The target is UPF0738 protein LQ50_19070, from Bacillaceae.

Target sequence: MKKLEVEKIIVEKDQYTAIMQEEIDKELAKTLQAGGRMLVDSDGLAFVYILEDESSFYYVAFSQATWPQLHEVLSQSASLTLRLNNDITIELVSIVEELSFLTENIEGNSNYGEEMEKAVQEFFN

Starting minibinder sequence: SLEEDVAILLKVAREKPEAVNDIFIALYEAYEEYAGTEEGDKYKELVRVLFGFMDENSIPLKYLN

The two are predicted to dock like this:
Amino acid sequence: MKKLEVEKIIVEKDQYTAIMQEEIDKELAKTLQAGGRMLVDSDGLAFVYILEDESSFYYVAFSQATWPQLHEVLSQSASLTLRLNNDITIELVSIVEELSFLTENIEGNSNYGEEMEKAVQEFFN
Amino acid sequence: SLEEDVAILLKVAREKPEAVNDIFIALYEAYEEYAGTEEGDKYKELVRVLFGFMDENSIPLKYLN
Repeated sequence: MKKLEVEKIIVEKDQYTAIMQEEIDKELAKTLQAGGRMLVDSDGLAFVYILEDESSFYYVAFSQATWPQLHEVLSQSASLTLRLNNDITIELVSIVEELSFLTENIEGNSNYGEEMEKAVQEFFN
Repeated sequence: SLEEDVAILLKVAREKPEAVNDIFIALYEAYEEYAGTEEGDKYKELVRVLFGFMDENSIPLKYLN
């Protein structure tokens, strides 16, 4: 499994962009597609967005450091793009719907674990 | 058939949601082992189906690191 870390989410002219911790090779970046699903990584205390190419799945991790801006994206129903490198960005389709579903279902959901549940409630209410 | 395998996968996942992460790991390892073959394509589809089930049922991924 290939985990990709987000360094930060920036806003420019009302456009939210997630910046990768490490640049993705240009040839790989050209083939990546947004999978439209977000899951919880309870052990890593992160939301992960699924990307795929023809041969693999990739997990884009949004750790707690990115949650303030991720919460803004959710609250404003904004789009979020992912900057894979200086040349290539992709839209993270459905991320607001996915994030809304995940954060709304945290209350009373023992599957997330206590630490994750507490953190989500503090950041997303 | 793929349709039968999907039906079995979802039945097991609904009956034993606590086993879903173990099933995910096994399917992903099988997918990697058979990558580039018709068998691997079937495992990739089963993994995609399981992602959908986990999403719809708020089941977290575990053991990612």

Every structure and every effect on binding described here comes from computation, not experiment.

How would E32D, P60Y and L61W together change the binder's engagement with the target? E32, in helix 2, grazes target M1. In the binder's loop, P60 rests on target V40, N111 and Y112, while L61 touches target L39 and pairs its backbone with V40. Predicted engagement is far weaker, with no reliable pose. The new rings may crowd the loop, though no single edit can be blamed.

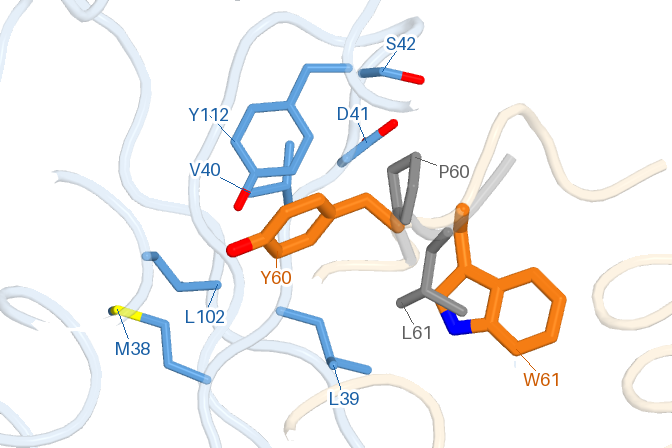
L61W and P60Y laid onto the earlier pose, with old side chains gray, new ones orange, and target residues including L39, V40 and Y112 blue. Dashes in these pictures mark polar contacts in a single prediction; the text counts only contacts that most of the models share.

Is binding worse or better with L61Y alone, which replaces the loop leucine lying against target L39 and V40? Far worse, by prediction, and the binder cannot be placed with confidence. A bulky ring may keep the loop from approaching closely enough to form its backbone hydrogen bond.

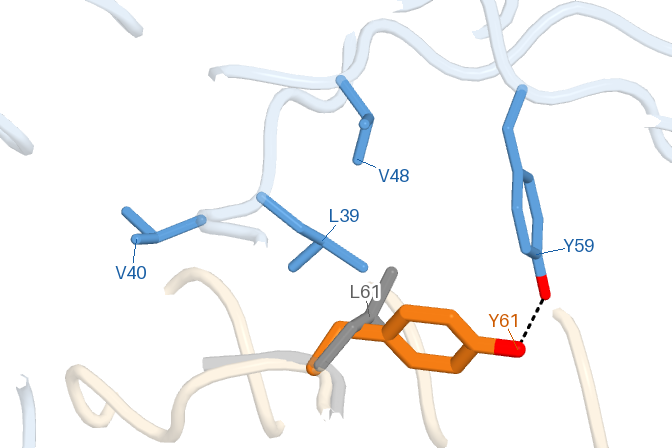
L61Y beside target L39, V40, V48 and Y59.

Does M54V, at a helix 3 methionine that only brushes target L39, impair binding? Yes, modelled binding is impaired, and the pose becomes uncertain. So faint a contact hardly explains this. Valine branches close to the backbone and suits helices less well, so the cost may lie within the binder.

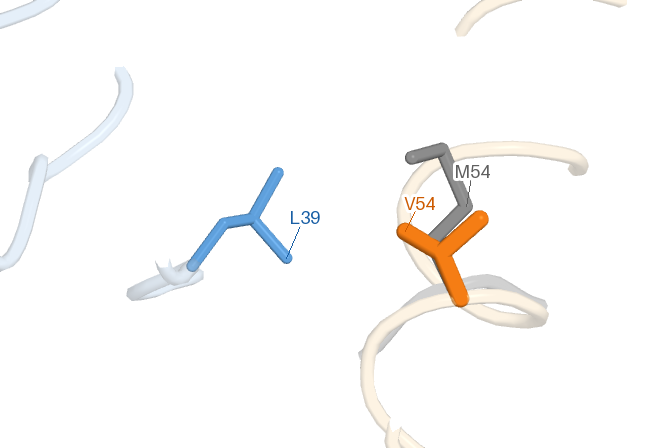
M54V beside target L39.

Is the combination of Y31H, I59R and L61I likely to harm binding? Y31, in helix 2, lies against target S55 and S56 and hydrogen-bonds to their backbone. Loop residue I59 grazes target L39, on which the binder's L61 rests. No, it is predicted to be about neutral. Histidine keeps the bond to target S55 and meets F57, while arginine skims target N111 and Y112. Isoleucine preserves leucine's contacts, probably because it is similar in size.

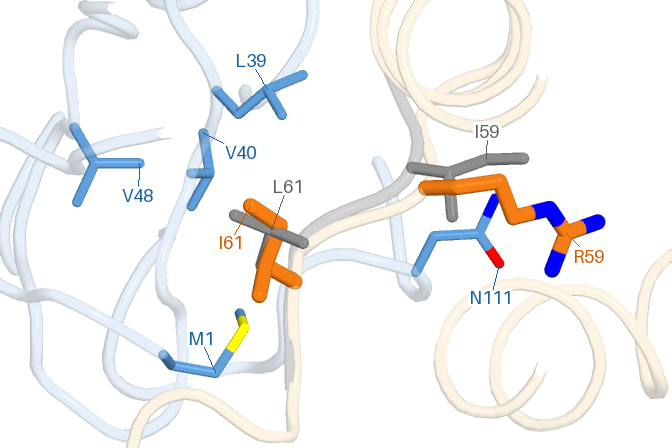
L61I and I59R near target L39, V40 and N111.

Is the K62Y variant a gain or a loss, given that this loop lysine only just reaches target D43? Seemingly a loss in computed binding. Tyrosine makes the same marginal contact, so the contacts offer little explanation. Lysine may supply a longer-range attraction to the aspartate that a neutral ring cannot.

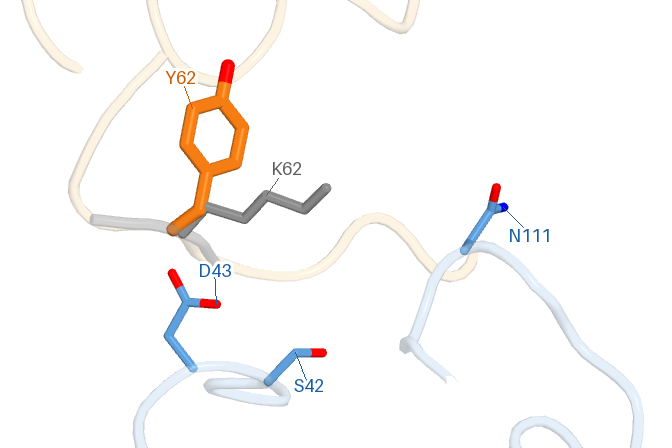
K62Y near target S42, D43 and N111.

Does binding get worse or better with P60L, which replaces the loop proline seated on target V40, N111 and Y112? Worse, the prediction says, and no dependable pose emerges. Proline is compact and restricts the backbone, so leucine may be too large here or leave the loop too flexible.

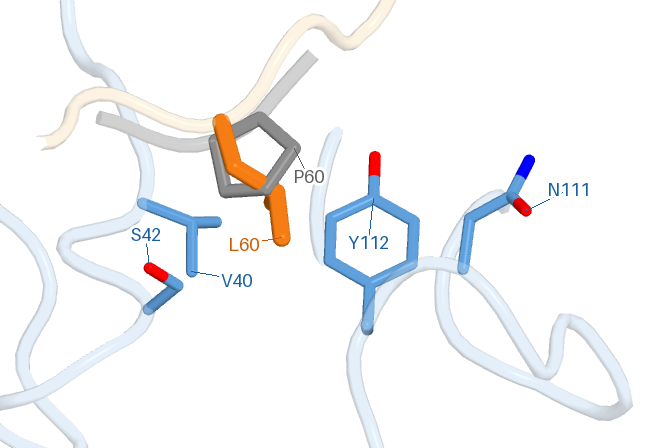
P60L beside target V40, S42, N111 and Y112.

How would P60K change engagement at that same patch of target V40, N111 and Y112? It weakens predicted engagement. Lysine lies against target V40, S42 and Y112, and the binder's L61 gains a backbone hydrogen bond to target S42, but the N111 contact goes. A long, charged chain is probably a poor substitute for a small, snug one.

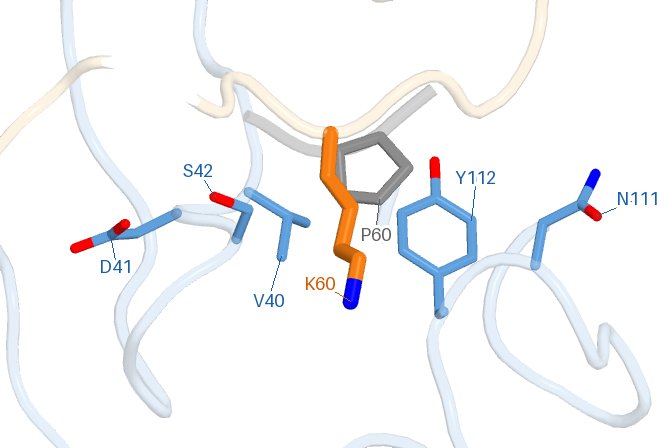
P60K among target V40, D41, S42, N111 and Y112.

Is binding worse or better with G52Y, at a helix 3 glycine that scarcely meets target R37? Worse, as modelled. Tyrosine does settle against that arginine, so the contacts do not account for the loss. Touching more of the target is not enough by itself.

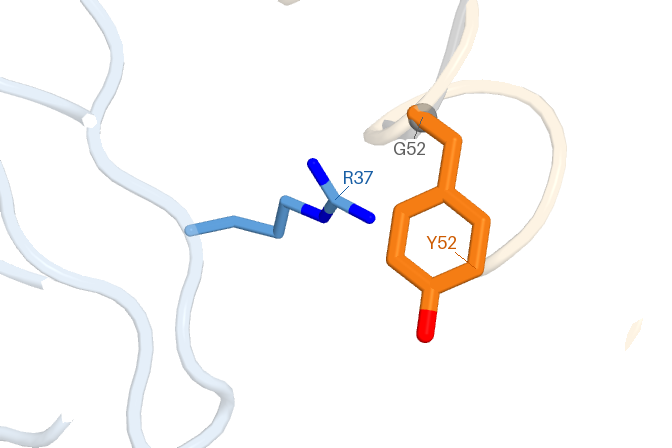
G52Y beside target R37.

Does I59Y, replacing the loop isoleucine at the fringe of target L39, impair binding? Yes, binding is expected to suffer. The tyrosine leans on target N111 instead. The cause is unclear, although isoleucine may help shape the loop in a way that tyrosine does not.

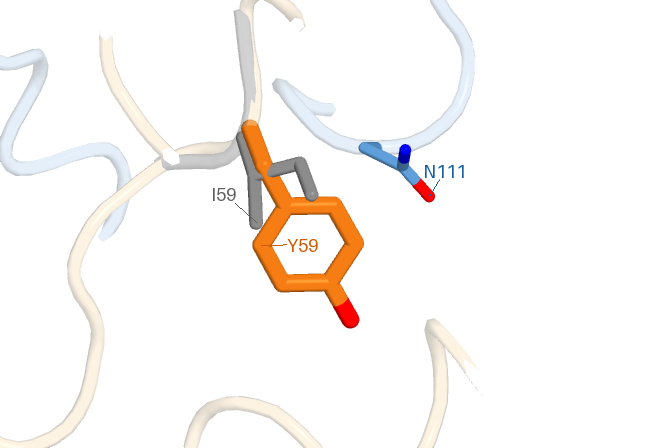
I59Y beside target N111.

Is L61K likely to be harmful, at the leucine that sits on target L39 and bonds to the backbone of V40? Yes, the predicted harm is large, and the binder finds no convincing placement. Lysine may be too long for this site, and partly burying its charge would also be costly.

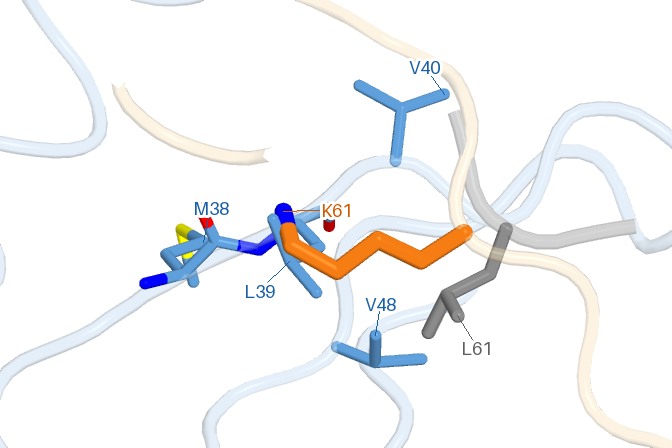
L61K laid onto the earlier pose, near target M38, L39, V40 and V48.

Is the Y31M variant a gain or a loss? The helix 2 tyrosine lies along target S55 and S56, hydrogen-bonding to their backbone. Seemingly a large gain in predicted binding, and this variant replaces the starting design as the current lead. Methionine gives up those bonds and nestles against target S56 and F57. Nearby, binder Y28 gains a hydrogen bond to target S56 and contact with target Y59. Histidine also reached F57, in a variant that brought no gain, so the benefit may come from a flexible, nonpolar chain letting the whole helix sit better.

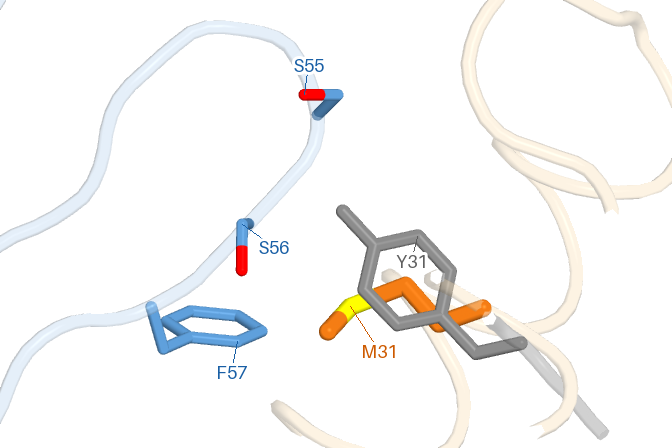
Y31M beside target S55, S56 and F57.

Does binding get worse or better with R48E, F51Y and S58A? In helix 3, R48 forms a salt bridge with target E52, and F51 covers target L39, I50, F57 and Y59. Loop residue S58 makes backbone hydrogen bonds with target N111 and Y112. Predicted binding is worse than in the current lead. Glutamate now faces the like charge of target E52, tyrosine keeps the ring contacts and bonds to target Y59, and alanine touches target F101 in place of serine's partners. Charge repulsion is a plausible cause, but these edits are not tested separately.

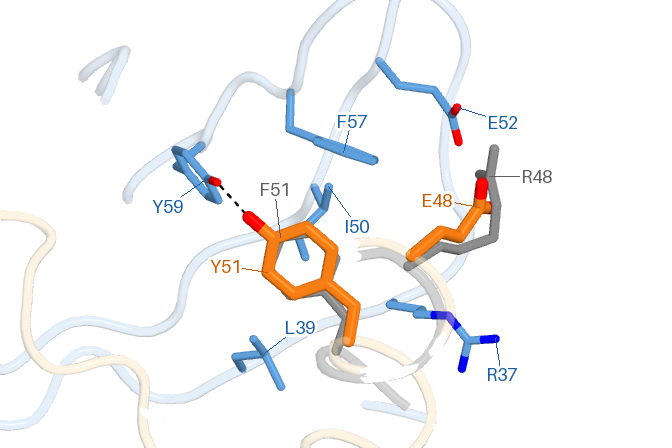
F51Y and R48E near target L39, I50, E52, F57 and Y59.

How would L61N change engagement? In the current lead, this leucine touches target L39 and Y59 and retains its backbone bond to V40. Computed engagement is essentially unchanged, and the edit is not kept. Asparagine only grazes target V40, but binder D55 and S58 gain hydrogen bonds to target N105, and binder L64 moves onto target L39. A compact residue apparently lets the loop rearrange and compensate, suggesting that size matters more here than greasiness.

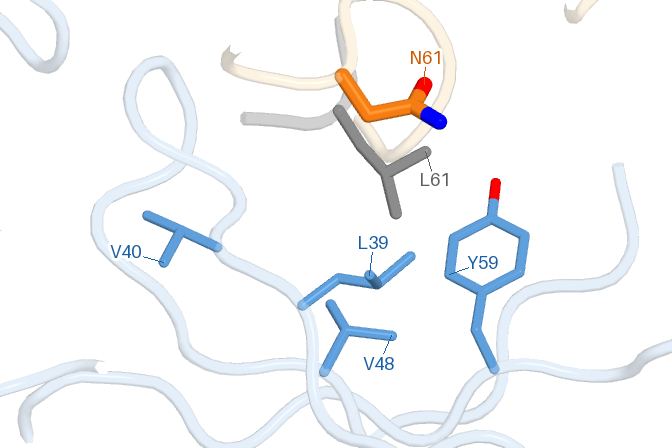
L61N near target L39, V40, V48 and Y59.

Is binding worse or better with D55R? This helix 3 aspartate touches target L39 and forms a salt bridge with R37, while sitting near the target's negatively charged E98. Better, by prediction, so D55R joins Y31M in the current lead. Arginine reverses the charge pairings, bridging to target E98 while lying near the positive R37. It also stretches along target R37, E98 and F101, and binder S58 gains a hydrogen bond to target N105. Since either residue faces a like charge, the added packing may be what counts.

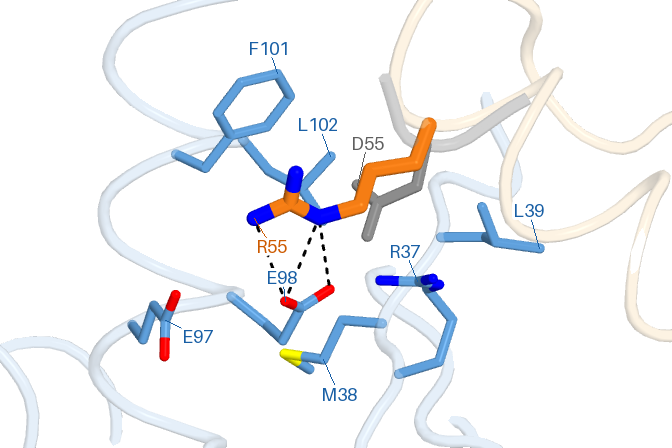
D55R among target residues including R37, E98, F101 and L102.

Do Y28E, R55F and P60V together impair binding? Y28, in helix 2, touches target M1 and Y59 and hydrogen-bonds to S56 and the F57 backbone. The binder's R55 bridges to target E98, and its P60 rests on target V40, S42 and Y112. No, modelled binding improves, and all three edits enter the current lead. Glutamate keeps contact with target M1 and hydrogen-bonds to Y59. Phenylalanine loses the salt bridge but removes the repulsion with target R37 and extends the packing to L102. Valine holds target V40 and Y112, perhaps fitting where longer chains do not. The gain belongs to the set, as no edit is isolated.

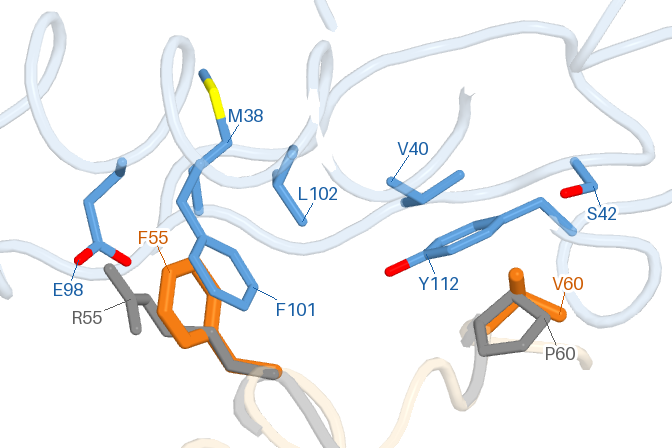
R55F and P60V near target V40, E98, F101, L102 and Y112.

Is F51H likely to be harmful, at the helix 3 ring covering target L39, I50, F57 and Y59? No, it is expected to be about neutral, and the current lead keeps phenylalanine. Histidine touches the same residues and adds a hydrogen bond to target Y59, which may offset the cost of burying a more polar ring.

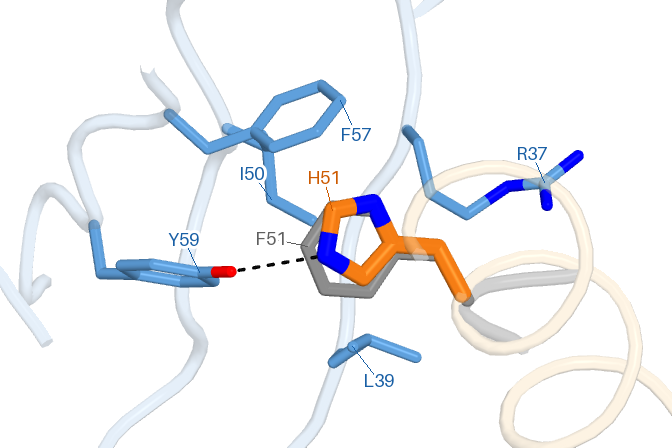
F51H among target R37, L39, I50, F57 and Y59.

The best design overall carries Y28E, Y31M, D55F and P60V. It has a confidently modelled interface and is predicted to bind far better than the start.

Final sequence: SLEEDVAILLKVAREKPEAVNDIFIALEEAMEEYAGTEEGDKYKELVRVLFGFMFENSIVLKYLN

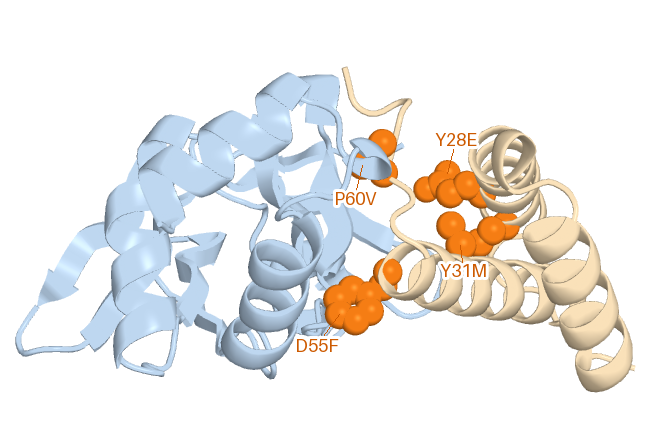
The final complex, with the target pale blue, the binder pale orange, and side chains that differ from the start as orange spheres.

So what does this target want from a binder? The predictions favor nonpolar packing around target F57, most clearly from a flexible methionine at binder position 31, alongside a ring at position 51 that also covers target L39, I50 and Y59. At binder position 55, they favor a large side chain reaching target E98 and F101: arginine helps alone, and phenylalanine appears in the best combination, as does a glutamate at 28 that bonds to target Y59. That design also keeps binder K44 and R48 paired with target E52.

In the binder's loop, the predictions favor compact residues: proline or valine at 60, against target V40 and Y112, and something about leucine's size at 61, beside the backbone of target V40. They argue against bulky rings or lysine at 61, longer chains at 60, valine at 54, tyrosine at the peripheral positions 52, 59 and 62, and probably a negative charge facing target E52.